Designing a minibinder against UPF0122 protein JBW_02127

The target is UPF0122 protein JBW_02127 from Sporomusaceae.

Target sequence: MRIILLFDFYGALLTKKQQLAIEMHHLNDLSLAEIADELGVTRQAVHDILKRAEQVLTEYEEKLKFVEKHQREQQAIQHIYELMHELPKEVQQVPTLRLALQELNCLLDYSKEV

Starting binder: SRRRRRIRNMLRNLAEAEAEADRSTEEEEQDIKGYFRASTRPYEGEEDPEIRRLRAEAAEAIEEGVPYREFLRLATRFLRALLAQ

Folding the sequences together gives this model.
């Protein structure tokens, strides 16, 4: 899950070979042996490619914090959404509040990233 | 799509960097510029000439030493145009 999220934000920073290795292993569940066959390299080379790719993703996150900021924003949006759902039902039915609840729900990533 | 999501993420993050530009360090600014250049490389060959022009303007702003906030403005304009496609 965390490597996939890092890949969503920073994948363009990887070489093509690194991108393919991350996709095959983390998104498509291929084994190192299967990836090695696909890329025409040894299993050890696949391991090294993946390790380096994950280091690059992590190093950029340490500099830019895009994932951390995204996660904090999601937590704040979720909290606001929960607070608004604690209001009396009559208040929640006010049209402008219903629209605000819809907008908050659309901003939450849980259905897009699960 | 993953392409559109990546463009949206870039736009959000650069727009937020613009809002925080008063507190940025030179190191953070260079990291953001490097990120923009690397992340937008796949769009160098965009067929739409306006999209190519907008990217070129933002990329040249990095080399010409344009103020960081102005670079961010150009970069987000490019990303908005790319997303609207």
């Amino acid at each position: 899950m965390r490597i996939i999220l890092l890949f969503d934000f920073y994948g363009a920073l990887l070489t093509k070979k690194q991108q393919l290795a991350i996709e095959m292993h983390h998104l498509n569940d291929l084994s190192l042996a299967e990836i090695a066959d696909e890329l025409g390299v040894t299993r050890q080379a696949v391991h090294d490619i993946l390790k380096r790719a994950e280091q690059v993703l992590t190093e950029y996150e340490e500099k830019l914090k895009f994932v951390e900021k995204h996660q904090r924003e999601q937590q704040a949006i979720q909290h606001i959404y929960e607070l608004m759902h604690e209001l009396p039902k009559e208040v929640q039915q006010v049209p402008t509040l219903r629209l605000a609840l819809q907008e908050l729900n659309c901003l939450l990533d849980y259905s897009k990233e699960v | 799509s993953r392409r559109r999501r990546r463009i949206r993420n870039m736009l959000r993050n650069l727009a937020e960097a613009e809002a925080e530009a008063d507190r940025s360090t030179e190191e953070e600014e260079q990291d953001i510029k490097g990120y923009f250049r690397a992340s937008t490389r796949p769009y160098e060959g965009e067929e739409d000439p306006e999209i190519r022009r907008l990217r070129a303007e933002a990329a040249e702003a990095i080399e010409e030493g344009v103020p960081y906030r102005e670079f961010l403005r150009l970069a987000t304009r490019f990303l908005r145009a790319l997303l609207a496609q």

All structures and outcomes here are computed predictions, untested by experiment.

1. Problem: How does the starting binder fare with arginine in place of its Asn9, lysine in place of Glu16 and leucine in place of Tyr35? Solution: Predicted affinity falls sharply. Originally, Asn9 touches target Phe9, Glu16 pairs with target Lys69, and Tyr35 rests against target Tyr10, Leu64 and Phe66. The candidate has no reliable pose. Charge repulsion from that lysine may contribute, but the replacements cannot be judged separately. The starting design remains the current lead.

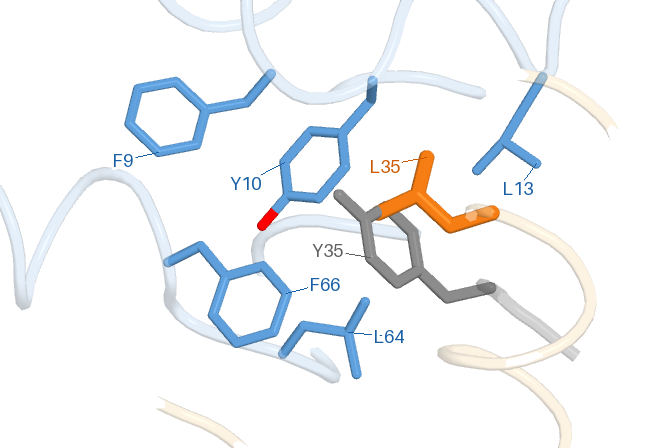
Leucine in place of binder Tyr35 near target Tyr10, Leu64 and Phe66, with the old side chain gray, the new orange and target residues blue. The close-ups each come from a single predicted structure, whose polar contacts are dashed; the description keeps to bonds found in a majority of the models.

2. Problem: What follows from tyrosine in place of Asn13 and glutamate in place of Ile32? Solution: The calculation disfavors the pair. Both original residues lie against target Phe66, and the candidate cannot be placed with confidence. A carboxylate beside that nonpolar ring is plausibly costly, though the tyrosine may also matter.

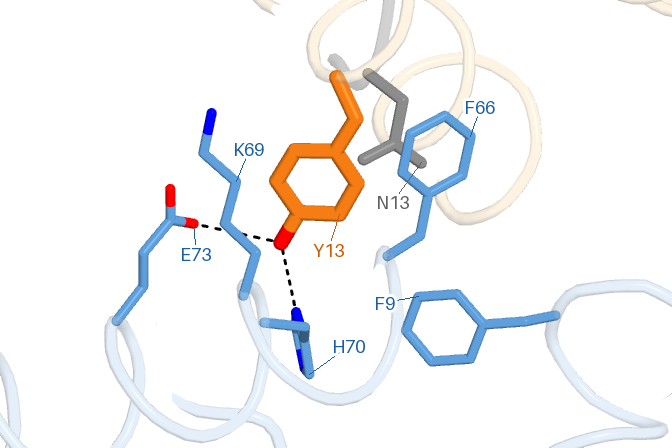
Tyrosine in place of binder Asn13, near target Phe9 and Phe66.

3. Problem: What about leucine in place of Asn9 and lysine in place of Tyr35? Solution: This is computed to be strongly unfavorable, and no dependable pose emerges. Asn9 had touched target Phe9, while Tyr35 met the hydrophobic patch around target Leu64, probably a poor setting for a charged lysine.

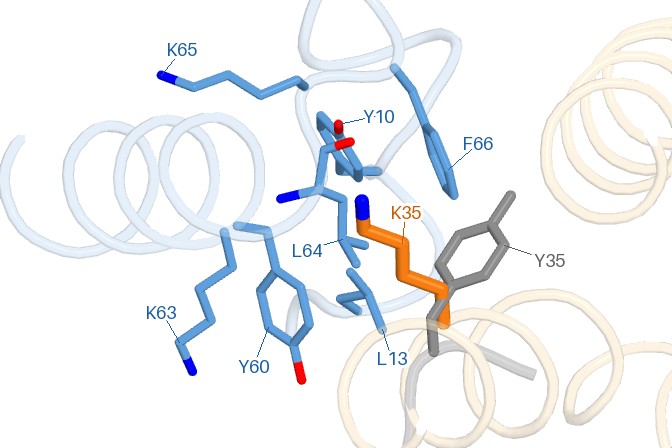
Lysine in place of binder Tyr35, overlaid on the earlier pose near target Tyr10, Leu64 and Phe66.

4. Problem: How do histidine in place of Arg2 and methionine in place of Asn13 perform? Solution: Predicted affinity falls. The current lead's Arg2 forms a salt bridge with target Asp8, and its Asn13 touches target Phe66. The new contacts are uncertain, but a shorter, mostly neutral histidine is unlikely to preserve the bridge.

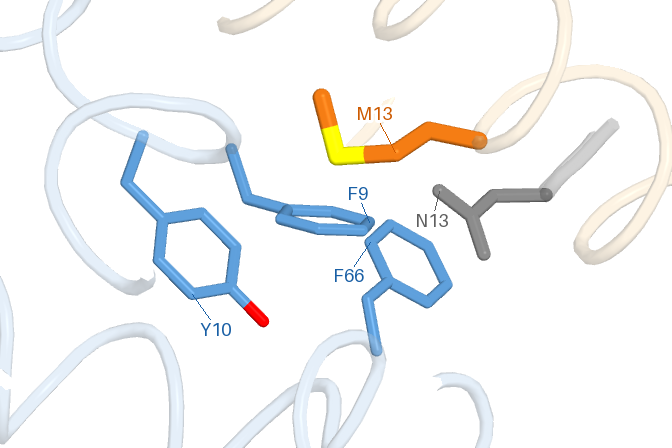
Methionine in place of binder Asn13, near target Phe9, Tyr10 and Phe66.

5. Problem: What happens with asparagine in place of Glu16, histidine in place of Asp31 and phenylalanine in place of Ala38? Solution: The candidate is heavily disfavored. Beforehand, the two acids meet target Lys69 and Lys63, respectively, and Ala38 grazes target Ala12 and Leu13. Lost charge attraction or added bulk could be responsible, but there is no trustworthy pose to consult.

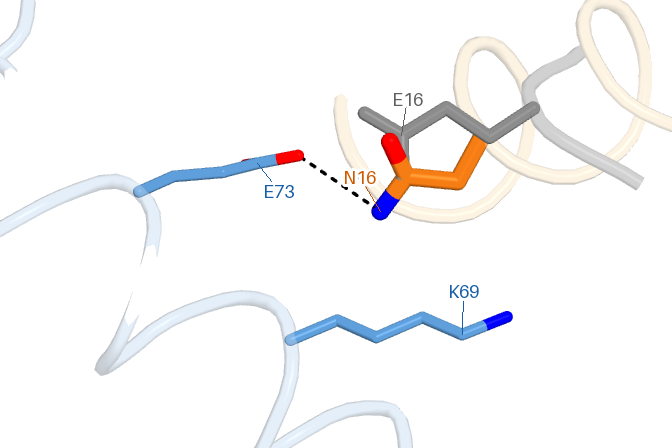
Asparagine in place of binder Glu16, near target Lys69 and Glu73.

6. Problem: What does glutamine in place of Ser39 do alone? Solution: Predicted affinity falls steeply. The serine, on the binder's second helix, only brushes target Ala12 and Leu13, yet replacing it leaves the complex without a reliable arrangement. There may be too little room for a longer side chain.

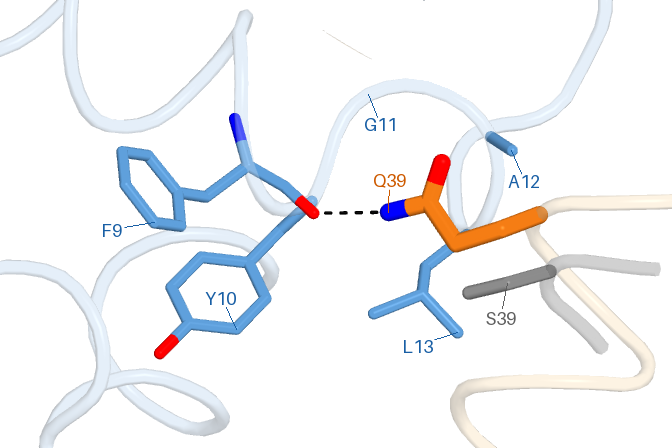
Glutamine in place of binder Ser39, near target Ala12 and Leu13.

7. Problem: What comes of glutamine in place of Glu16 and arginine in place of Ala38? Solution: The pair is computed to be unfavorable. Glutamine lacks the charge that paired with target Lys69, and arginine is large for a site skimming target Ala12 and Leu13. With the pose uncertain, either could matter.

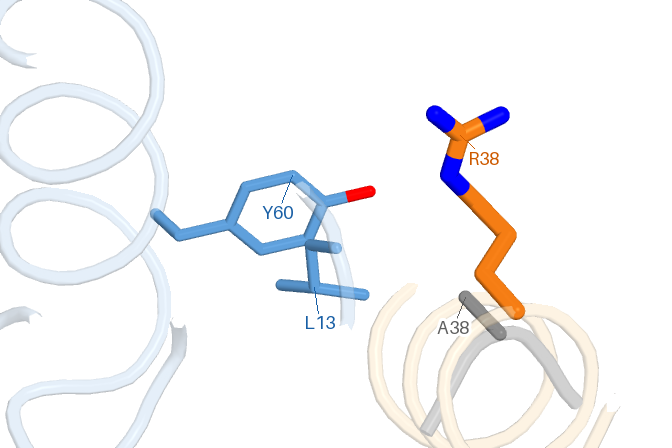
Arginine in place of binder Ala38, near target Leu13 and Tyr60.

8. Problem: What is the effect of aspartate in place of the binder's Glu63? Solution: Predicted affinity rises, and this candidate becomes the current lead. Neither acid makes steady contact with the target from this position on the third helix. Binder Arg6 gains a contact with target Asp8, but the contacts do not explain how the replacement helps.

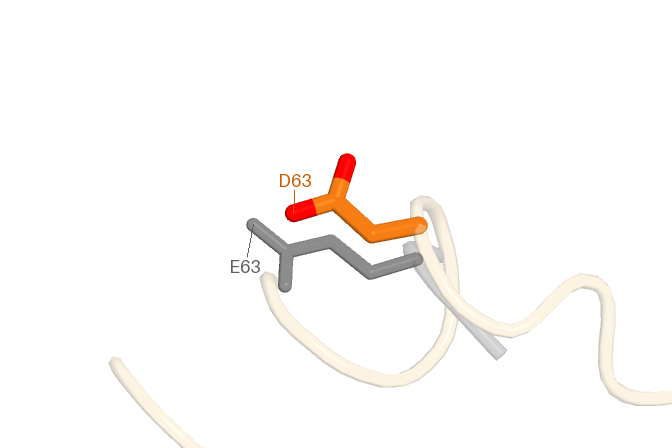
Aspartate in place of binder Glu63, with no target residue close enough to draw.

9. Problem: How does the current lead respond to lysine in place of Arg5 and serine in place of both Asn9 and Asp31? Solution: The calculation strongly disfavors the set. Arg5 had formed a salt bridge with target Asp8, while Asn9 hydrogen-bonded to that residue's backbone and touched target Phe9. Asp31 had met target Lys63. The shorter side chains may not reach these partners, and no convincing pose is found.

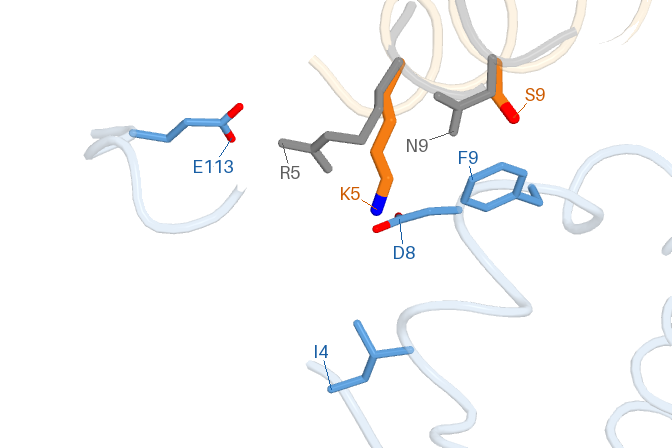
Lysine in place of binder Arg5 and serine in place of Asn9, overlaid on the earlier pose near target Asp8 and Phe9.

10. Problem: What about phenylalanine in place of Arg2? Solution: Predicted affinity falls a long way, and the pose becomes uncertain. Arg2 lies against target Phe7 and Leu27 while pairing with target Asp8. A ring offers nonpolar surface but no charge, so, as with histidine earlier, losing the salt bridge is a plausible cause.

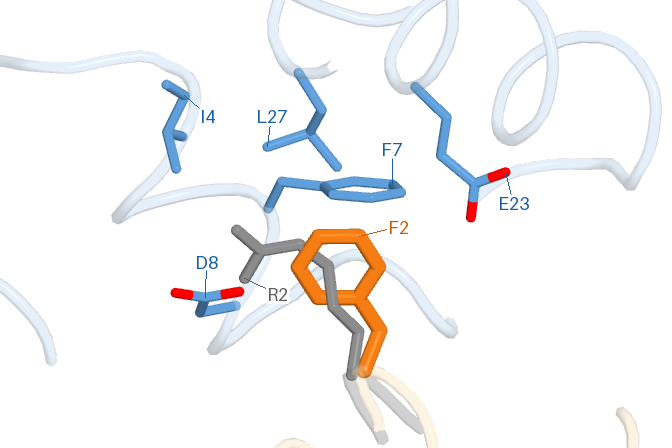
Phenylalanine in place of binder Arg2, overlaid on the earlier pose near target Phe7, Asp8 and Leu27.

11. Problem: How do lysine in place of Arg6 and phenylalanine in place of Ala38 fare? Solution: They are computed to be very unfavorable. Arg6 had touched target Asp8 and Gly11, with Ala38 just reaching target Ala12, Leu13 and Tyr60. Like the earlier candidates that enlarge Ala38, this one lacks a dependable pose. That suggests crowding, although none tests the position alone.

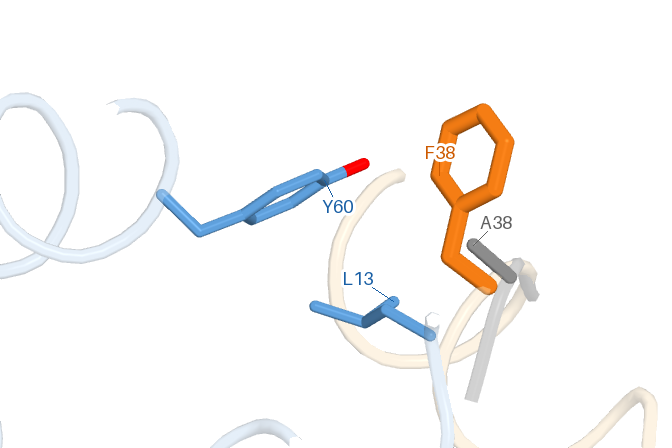
Phenylalanine in place of binder Ala38, overlaid on the earlier pose near target Leu13 and Tyr60.

12. Problem: What results from lysine in place of Arg6, leucine in place of Ile32 and alanine in place of Tyr43? Solution: Predicted affinity falls. Lys6 keeps contact with target Asp8 but loses Gly11. Leu32 only grazes target Leu64 and Phe66, whereas isoleucine sat against the ring. Position 43 has no steady target contact either way. The binder shifts: its Asp31 gains a salt bridge and Ala38 a contact, but Arg5 loses its bridge and Arg2 its nonpolar contacts. The losses seem to outweigh the gains.

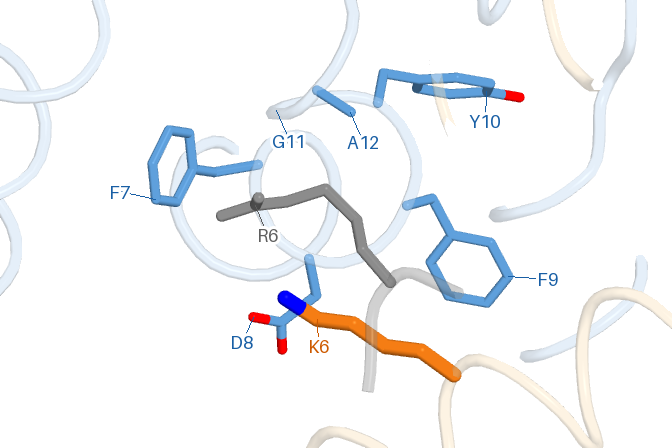
Lysine in place of binder Arg6, near target Asp8 and Gly11.

13. Problem: What happens with isoleucine in place of both Asn9 and Asp31, and leucine in place of Glu16? Solution: Predicted affinity rises sharply, and all three enter the current lead. Leu16 trades a salt bridge with target Lys69, and a like charge near target Glu73, for packing against target Phe9 and Phe66. Position 31 moves from target Lys63 to Tyr60. Ile9 touches target Asp8, giving up the backbone hydrogen bond and the target Phe9 contact. As the pose shifts, binder Arg2 disengages, while binder Arg12 reaches target Phe9 and Tyr110 and hydrogen-bonds to target His70. Covering aromatic rings with nonpolar side chains probably helps, though no single replacement can take the credit.

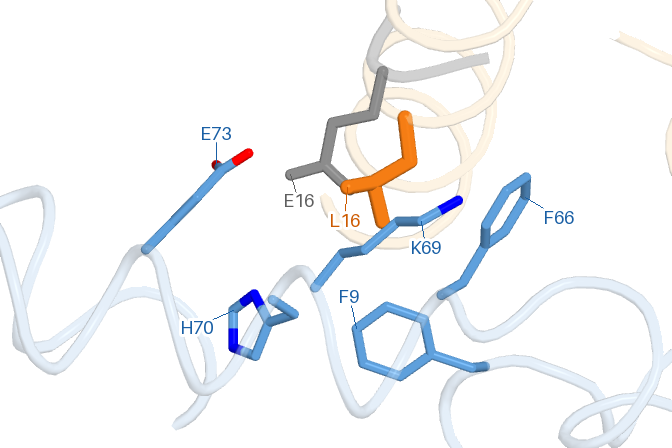
Leucine in place of binder Glu16 near target Phe9, Phe66 and Lys69, with the old binder overlaid on the new pose.

14. Problem: How does valine in place of both Leu16 and Ala17 perform? Solution: It is strongly disfavored by the calculation. Val16 meets target Lys69 instead of Phe9 and Phe66, while position 17 stays against target Phe66. The binder shifts, and its Arg12 loses its new partners, although Arg2 regains its salt bridge and Ile9 and Asn13 touch target Phe9. Valine may be too short at 16, too bulky at 17, or both.

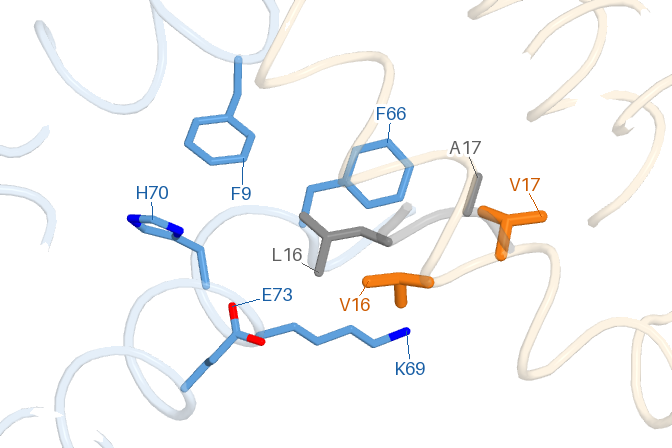
Valine in place of binder Leu16 and Ala17, near target Phe9, Phe66 and Lys69.

15. Problem: What do isoleucine in place of Asn13 and leucine in place of Tyr35 do? Solution: The calculation favors them, and both join the current lead. Ile13 gives up a hydrogen bond to the backbone of target Phe9 but packs against that residue as well as target Phe66. Position 35 keeps target Leu13 and exchanges target Ala12 for Tyr10. A closer hydrophobic fit is a reasonable inference. Leu35 also appears in the disfavored first candidate, so the accompanying residues evidently matter.

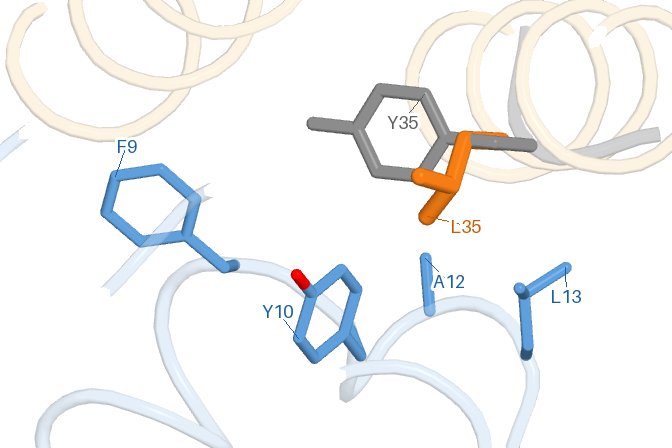
Leucine in place of binder Tyr35, near target Tyr10, Ala12 and Leu13.

16. Problem: What is the effect of lysine in place of Glu28? Solution: Predicted affinity is about unchanged, and the current lead stays. Both side chains lean on target Leu64, presumably through their carbon segments, which would explain why reversing the charge matters little.

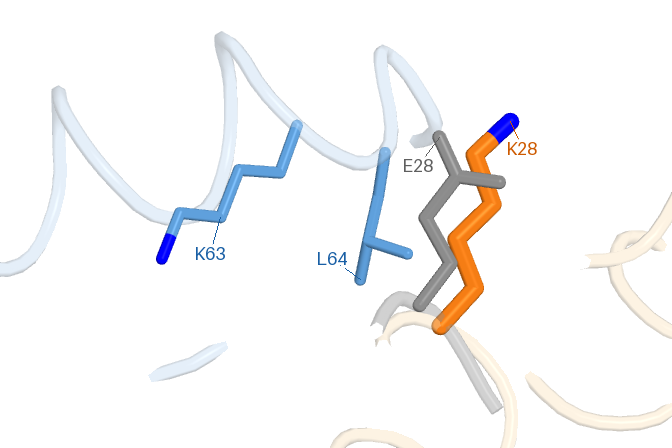
Lysine in place of binder Glu28, near target Lys63 and Leu64.

17. Problem: What about tyrosine in place of Glu20? Solution: It is computed to be roughly neutral and is not kept. A salt bridge with target Lys69 gives way to packing against the same lysine, apparently an even exchange.

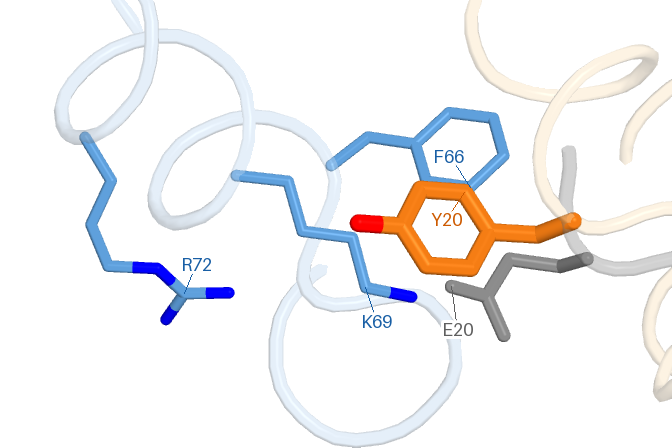
Tyrosine in place of binder Glu20, near target Phe66, Lys69 and Arg72.

18. Problem: How does asparagine in place of Ala17 fare? Solution: Predicted affinity falls. Position 17 still touches target Phe66, and binder Leu16 gains target His70, but binder Ile31 and Ile32 lose target Lys63 and Leu64, respectively. A larger, polar group beside the ring may disturb the second helix's fit.

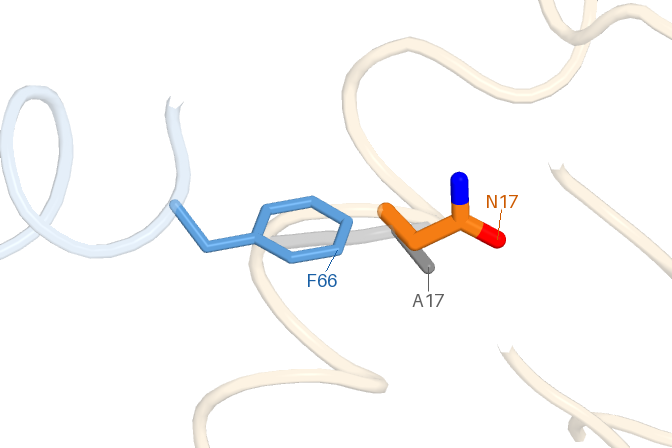
Asparagine in place of binder Ala17, near target Phe66.

19. Problem: What follows from threonine in place of Ile13 and leucine in place of both Glu28 and Ile31? Solution: The combination is computed to be highly unfavorable. Thr13 keeps target Phe66 but loses Phe9, Leu28 retains only slight contact with target Leu64, and Leu31 keeps target Tyr60 but loses Lys63. Binder Ala17 and Glu27 also lose packing. Looser contact along both helices is the likely cause, with each replacement's share unknown.

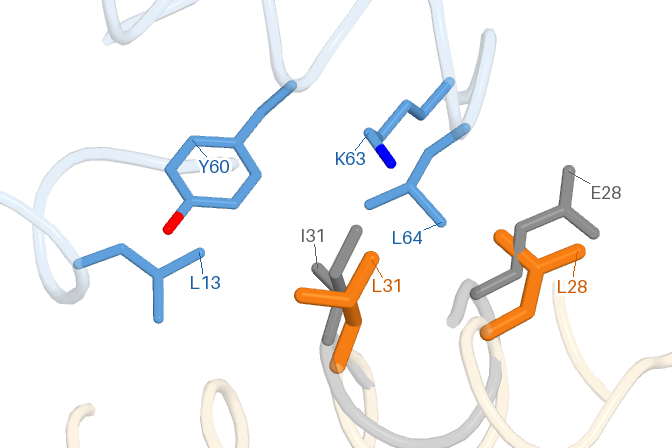
Leucine in place of binder Glu28 and Ile31, near target Tyr60, Lys63 and Leu64.

The best design overall is candidate 15, with predicted affinity far above the start and a confidently modelled interface. It carries the new residues Ile9, Ile13, Leu16, Ile31, Leu35 and Asp63.

Final binder: SRRRRRIRIMLRILALAEAEADRSTEEEEQIIKGLFRASTRPYEGEEDPEIRRLRAEAAEAIDEGVPYREFLRLATRFLRALLAQ

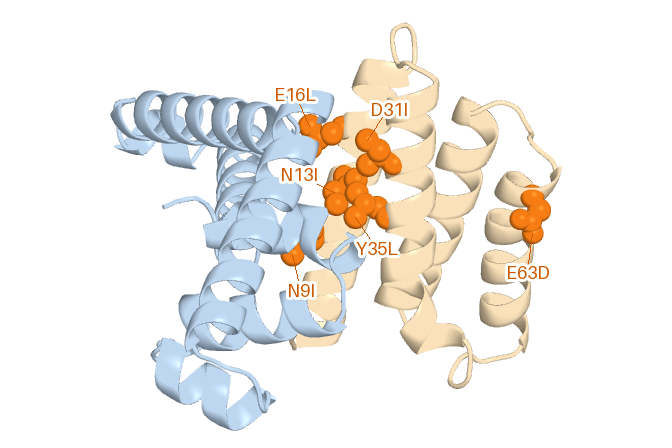
The final complex, with the target pale blue, the binder pale orange and side chains that differ from the start as orange spheres.

The predictions favor a binder that covers this target's hydrophobic face with aliphatic side chains from two helices. On the first, binder Ile9, Ile13, Leu16 and the small Ala17 together cover target Phe9 and Phe66. On the second, Ile31 meets target Tyr60 and Lys63, Ile32 meets target Leu64 and Phe66, and Leu35 meets target Tyr10 and Leu13.

Around this core, the favored design places complementary charges: binder Arg5 with target Asp8, Arg12 with target Glu73 (also touching His70 and Tyr110), Glu20 with target Lys69, and Glu27 with target Lys63. The binder tolerates tyrosine at 20 and lysine at 28.

Single replacements argue against asparagine at binder position 17 and, in the earlier pose, glutamine at 39 or phenylalanine at 2. Combined replacements suggest, less firmly, avoiding charge at 32 and 35, bulk at 38, and smaller side chains in place of Ile13 and Leu16.